Target, an Rdx family protein from Gemmataceae (possibly one domain of it): MKTVTIRRCPTCPNIGSHTDQLTSALRNDPNLNVRVVDGNKGEFNVEVDGRSINGTSGASLRTPEEVAAEIRGVEVASAG

Starting design, a 70-residue minibinder: SFSVEDLRAAGFSPEAVVKFVNAQSGKRLSEEEVLRRVLRKANELMDEIPSPQQLANQAILDVAEEIKNS

Computed backbone of the complex, before any changes:
Amino acid sequence: MKTVTIRRCPTCPNIGSHTDQLTSALRNDPNLNVRVVDGNKGEFNVEVDGRSINGTSGASLRTPEEVAAEIRGVEVASAG
Amino acid sequence: SFSVEDLRAAGFSPEAVVKFVNAQSGKRLSEEEVLRRVLRKANELMDEIPSPQQLANQAILDVAEEIKNS
């Protein structure tokens, strides 16, 4: 079981909507424990077991589907 | 002001940004138009969001939603 922590702006409607889409994509996986925590304005960060998956500089604006696949370790980019 | 170079330095390649915005909005705007809107939005938000990464996050998501709803 992996713990997925999504730190995001709680008062930013569009970041919130993106977070909701991601959590919906993840909650169907019994191997994942998904937690949403408050962050600063503009913040959207995804960590898996304490490890950031936002690429080299922490940016992670990918579709919820792409992020979910990376969390599970599926080779989405390779299938491309 | 916030430029394409600042966007890259924050970790957002322009190509990936354009792909994300068009995918989320369901539109097929040019790279030039998408980046113009993202940079304009980022410059509007600079006073509120001092972190370049967080500023870009907000600007990109706001633009995608605006285009989706237009």
């Amino acid at each position: 079981m992996k713990t997925v922590t999504i730190r995001r702006c709680p008062t930013c409607p569009n970041i919130g909507s993106h977070t909701d889409q991601l959590t919906s994509a993840l909650r169907n996986d019994p191997n994942l424990n998904v937690r949403v925590v408050d962050g600063n304005k503009g913040e959207f960060n995804v960590e898996v077991d304490g490890r950031s998956i936002n690429g080299t500089s922490g940016a992670s604006l990918r579709t919820p589907e792409e992020v979910a696949a990376e969390i599970r370790g599926v080779e989405v980019a390779s299938a491309g | 002001s916030f430029s394409v170079e600042d966007l890259r330095a924050a970790g957002f390649s322009p190509e990936a940004v354009v792909k994300f915005v068009n995918a989320q909005s369901g539109k097929r705007l040019s790279e030039e138009e998408v980046l113009r809107r993202v940079l304009r939005k980022a410059n509007e938000l600079m006073d509120e969001i001092p972190s370049p990464q967080q500023l870009a996050n907000q600007a990109i998501l706001d633009v995608a939603e605006e285009i989706k709803n237009s």

The target site combines helical residues (N14, I15, H18, S57, S60, L61), strand residue F44 and loop residues (C12, N40 to E43). The binder engages it mainly through helix 4, supported by F20 on helix 2, E48 on helix 3 and loop residues F12 and I49. All structures and effects described here are computed, not measured. Substitutions are always in the binder, and each variant is built on and compared with the current lead, initially the starting design.

A10L is predicted to impair binding. The alanine, in helix 1, only grazes target S57 and A59, and with leucine the complex cannot be reliably modelled. There may be little room here, and the substitution is dropped.

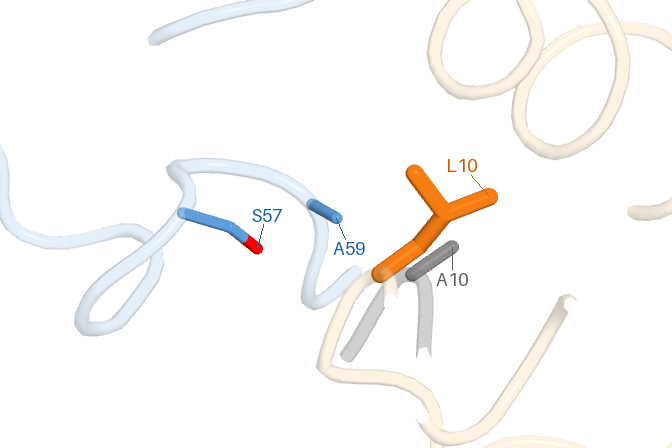
A10L near target S57 and A59, with the old side chain gray, the new one orange and target residues blue. These views use one predicted model apiece and draw its polar contacts as dashes; the text counts only contacts that most of the models share.

F12L+Q53L+Q54R gives a large predicted loss. Originally, F12 rests against target A59 and L61, Q53 hydrogen-bonds to the target G58 backbone, and Q54 meets target G42 and E43. Leucine cannot make that side-chain bond, but no dependable structure emerges to single out a cause.

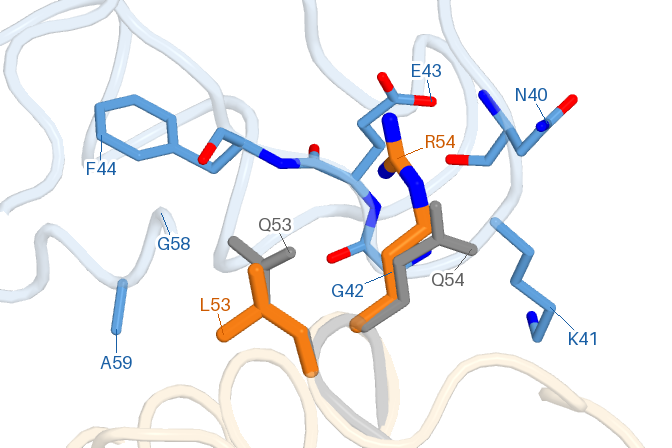
Q54R and Q53L overlaid on the earlier pose, near target N40 to F44, G58 and A59.

Q54D is predicted to improve binding and becomes the current lead. Like glutamine, this helix 4 aspartate lies against target G42 and E43, now placing like charges close together. The contacts do not explain the gain, though a shorter side chain may fit this loop better.

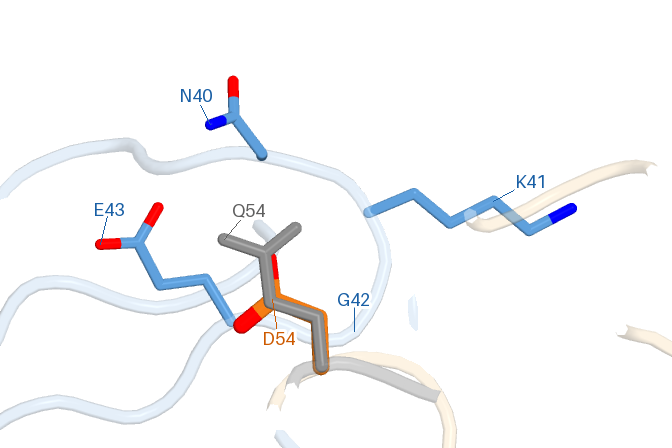
Q54D beside target N40 to E43.

For F12K+F20P+I49L, the predicted effect is strongly negative. In the current lead, F12 touches target S60 and L61, F20 touches target H18, L61 and R62, and I49 touches target K41. The variant has no reliable placement. Charging a hydrophobic contact and putting proline in a helix are both plausible causes.

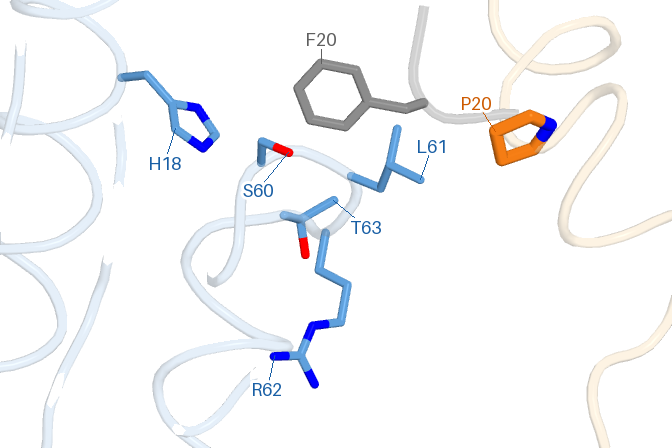
F20P overlaid on the earlier pose, near target H18 and S60 to T63.

A16E is predicted to bind more weakly and is set aside. Neither side chain at this helix 2 position holds a steady target contact. Elsewhere, binder Q58 trades target C12 for G42, F20 loses target R62, and binder L61 loses target H18, suggesting an indirect effect.

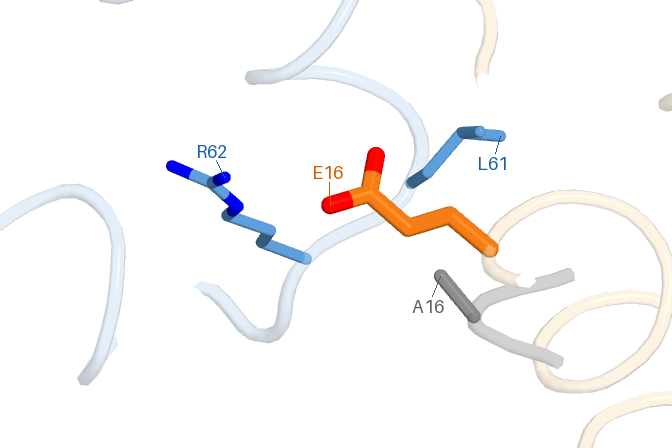
A16E near target L61 and R62.

A16E+Q58L+L61W brings a predicted gain and becomes the current lead. E16 now touches target L61. On helix 4, L58 keeps glutamine's contact with target C12 and adds K41 and G42. W61 retains leucine's contacts with target I15 and H18 and also lies against N14, forming a backbone hydrogen bond with it. Broader nonpolar coverage may outweigh the loss of F20's contacts with target H18 and R62 and of E65's with target N14. Since A16E alone was unfavorable, the helix 4 pair is the likelier source, though neither is isolated.

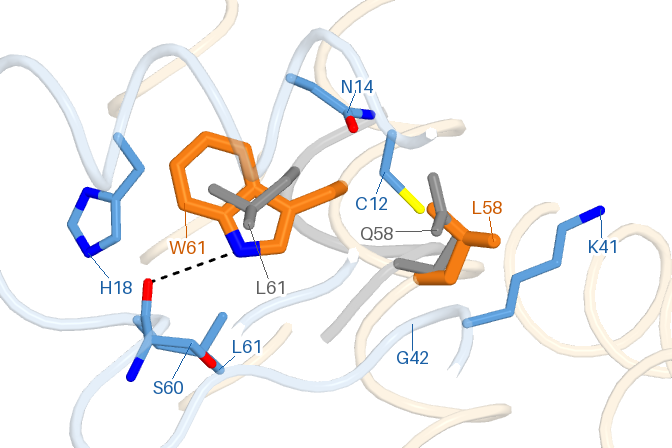
L61W and Q58L among target C12, N14, H18, K41, G42, S60 and L61.

D54R is predicted to bind worse, so aspartate stays. Arginine removes the like-charge pairing with target E43, reaches target N40 and hydrogen-bonds to the K41 backbone, but binder D62 loses its hydrogen bond to target N14. The long side chain may unsettle helix 4 despite its local advantages.

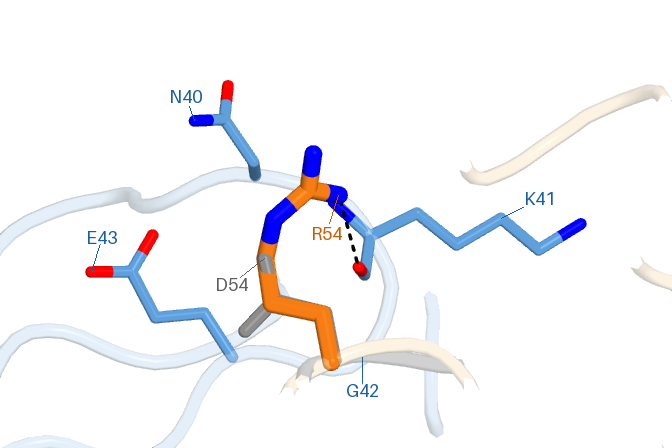
D54R beside target N40 to E43.

L58T causes a large predicted loss. Leucine sits against target C12, K41 and G42, whereas threonine only brushes K41 and G42. The smaller, more polar side chain probably leaves this space underfilled, and leucine is retained.

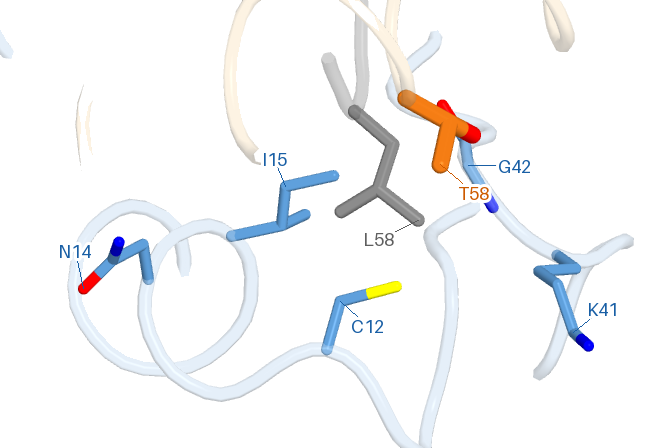
L58T among target C12, N14, I15, K41 and G42.

With F20W, the predicted effect is negative, and phenylalanine stays. Both rings lean on target L61, so the extra bulk earns no new partner. The contacts do not otherwise explain the loss.

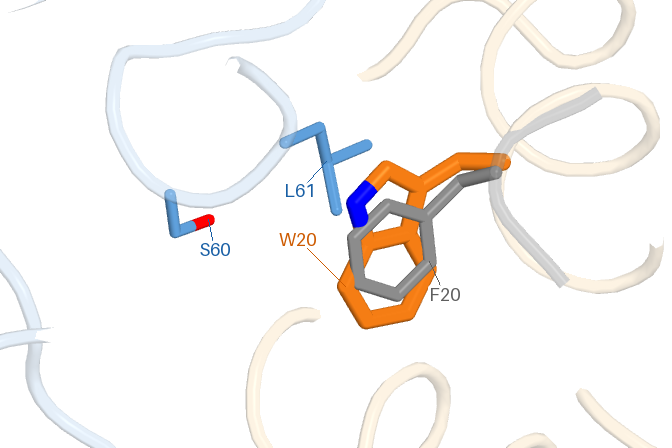
F20W next to target S60 and L61.

F20V+L58D+W61F is predicted to bind far more weakly. V20 still touches target L61. D58 swaps leucine's packing for a salt bridge with target K41, while binder E48 loses its own bridge to that lysine. F61 keeps target N14 and I15 but lacks the H18 contact and the backbone bond. A relocated salt bridge seems poor compensation for reduced packing, though the substitutions' shares are unknown.

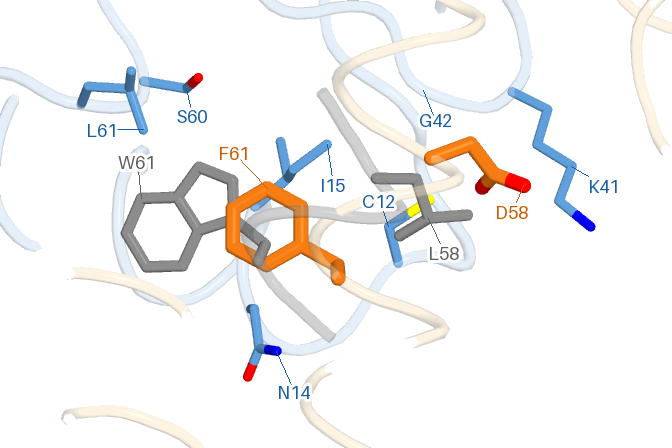
W61F and L58D among target C12, N14, I15, K41, G42, S60 and L61.

I49W is predicted to impair binding and is not kept. Either loop side chain rests on target K41. Binder D54 gains a hydrogen bond to target N40, but L58 loses target C12, perhaps because the larger ring shifts the neighboring packing.

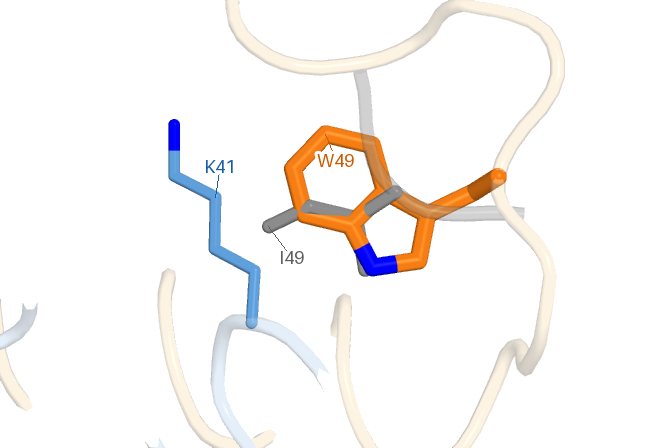
I49W against target K41.

The predicted effect of A10R+I49P+D54T is strongly negative. In the current lead, A10 shares a backbone hydrogen bond with target S57, I49 contacts target K41, and D54 contacts target G42 and E43. No trustworthy complex is obtained, so the cause is unresolved, although bulk at position 10 was also unfavorable in A10L.

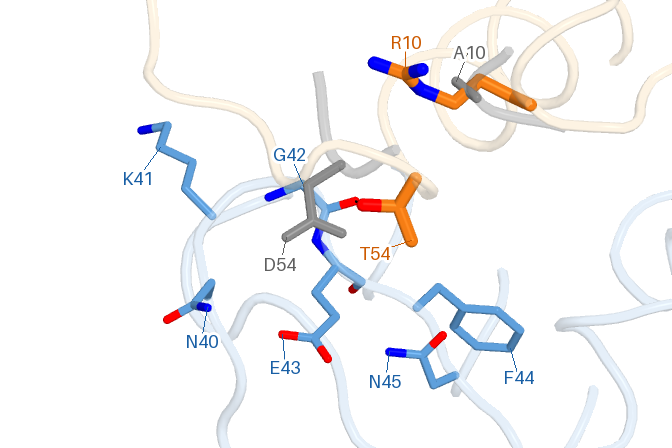
D54T and A10R, shown with target N40 to N45.

F20Y+D54E+D62E is predicted to bind much worse. Y20 and E54 keep their predecessors' partners, while E62 touches target N14 without aspartate's hydrogen bond. Binder N57 loses its bond to the target G42 backbone, and L58 trades target C12 and K41 for I15. Despite added contacts from binder E48 and I49, these conservative substitutions together appear to disturb the seating of helix 4.

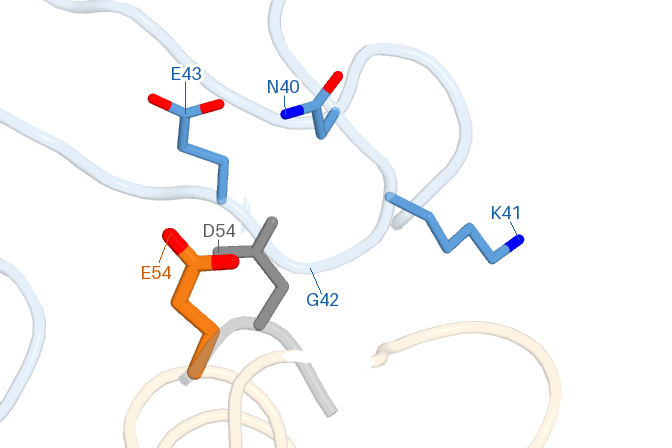
D54E beside target N40 to E43.

F20Y+N57I+W61Q produces a large predicted loss. In the current lead, F20 meets target L61, N57 hydrogen-bonds to target S60 and the G42 backbone, and W61 spans target N14, I15 and H18. The variant cannot be placed with confidence. Removing both an amide's hydrogen bonds and a broad ring may leave helix 4 poorly anchored.

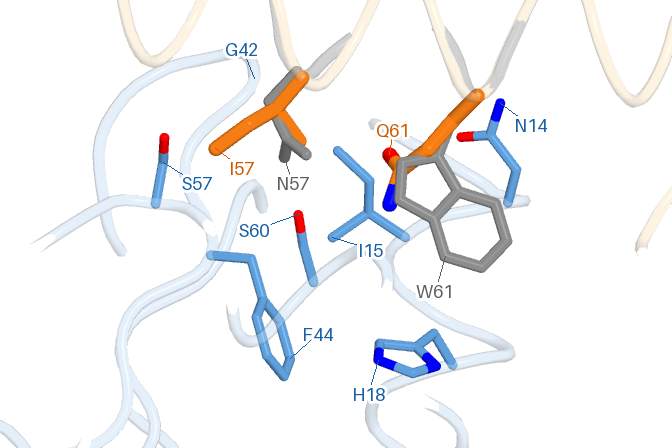
W61Q and N57I overlaid on the earlier pose, near target N14, I15, H18, G42, F44, S57 and S60.

M46A leaves predicted binding essentially unchanged and is not adopted. This helix 3 position has no steady target contact with either residue, and a new contact between binder E16 and target S57 brings no evident benefit.

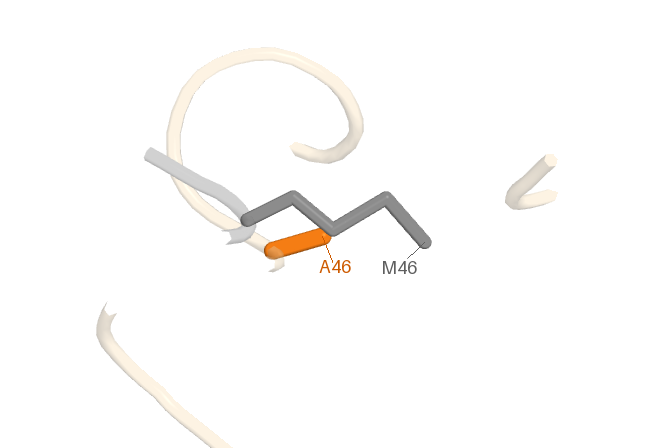
M46A, with no target residue close enough to be drawn.

E65D is predicted to bind more tightly and becomes the current lead. The glutamate on helix 4 had no steady partner, whereas aspartate hydrogen-bonds to target N14. Binder W61 also gains a hydrogen bond to target S60. The shorter side chain probably holds its carboxylate at a better distance from the N14 amide.

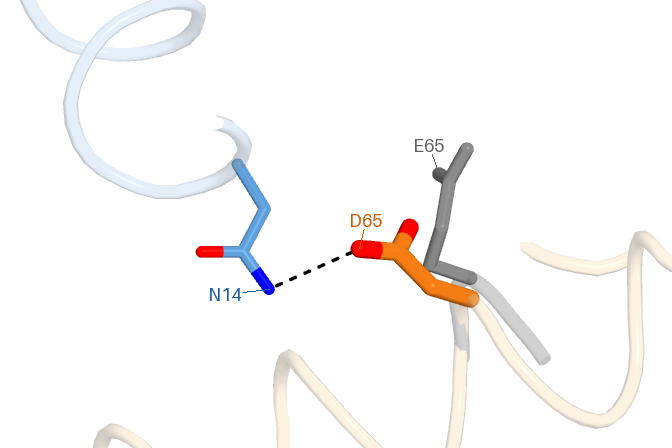
E65D beside target N14.

N57R gives a large predicted loss, so asparagine stays. Arginine keeps the bond to the target G42 backbone and reaches target F44, but gives up the bond to target S60. Binder W61 also loses its S60 bond, and binder G11 and F12 lose target S57. A long side chain here may push that part of the target away.

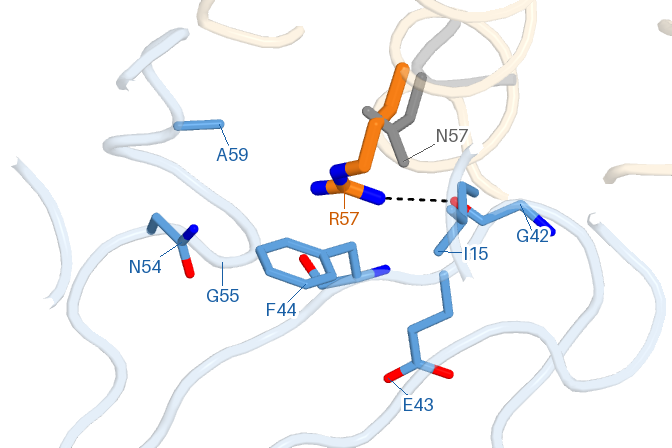
N57R among target I15, G42, E43, F44, N54, G55 and A59.

D54E alone is predicted to bind worse and is discarded. Glutamate keeps target G42 and E43 and adds a hydrogen bond to N40. However, the bonds from binder G11, W61 and D65 to target S57, S60 and N14, respectively, disappear. Aspartate has outperformed glutamine, arginine and glutamate here, which suggests that shortness matters more than charge.

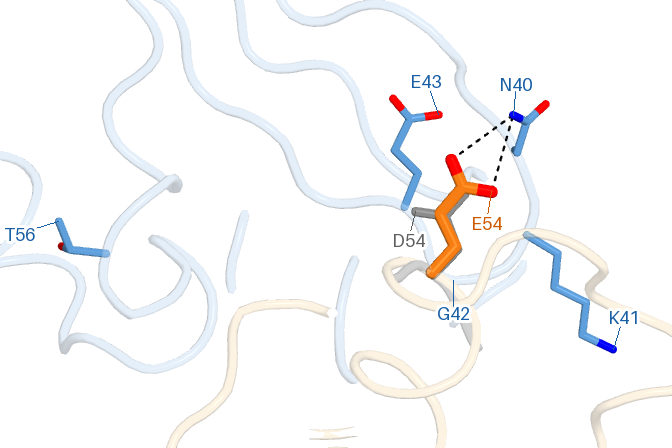
D54E near target N40 to E43 and T56.

The best design carries A16E+Q54D+Q58L+L61W+E65D. Its interface is modelled with confidence, and it is predicted to bind far better than the starting design.

Final sequence: SFSVEDLRAAGFSPEEVVKFVNAQSGKRLSEEEVLRRVLRKANELMDEIPSPQDLANLAIWDVADEIKNS

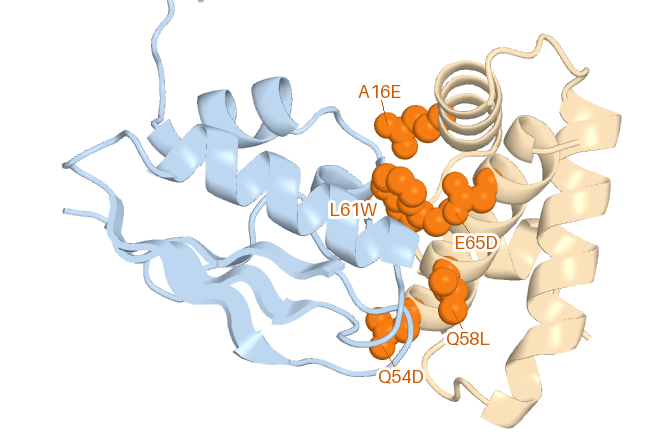
The final complex, with the target pale blue, the binder pale orange and side chains that differ from the start as orange spheres.

For this target, the predictions favor a helix 4 that combines nonpolar bulk with short polar side chains. Leucine at binder position 58 fills the space by target C12, K41 and G42, and tryptophan at 61 covers target N14, I15 and H18. Asparagine at 57 links target G42 and S60, aspartates at 62 and 65 hydrogen-bond to target N14, and aspartate suits 54 despite nearby target E43. Around this core, binder F12, F20 and I60 provide hydrophobic contact with target L61, E48 and I49 engage target K41, and the G11 backbone bonds to target S57.

The predictions disfavor longer side chains at binder positions 54, 57 and 65, a small polar residue at 58, and extra bulk at 10, 20 or 49. Judge a substitution across the whole interface, since a new local contact often comes with losses elsewhere.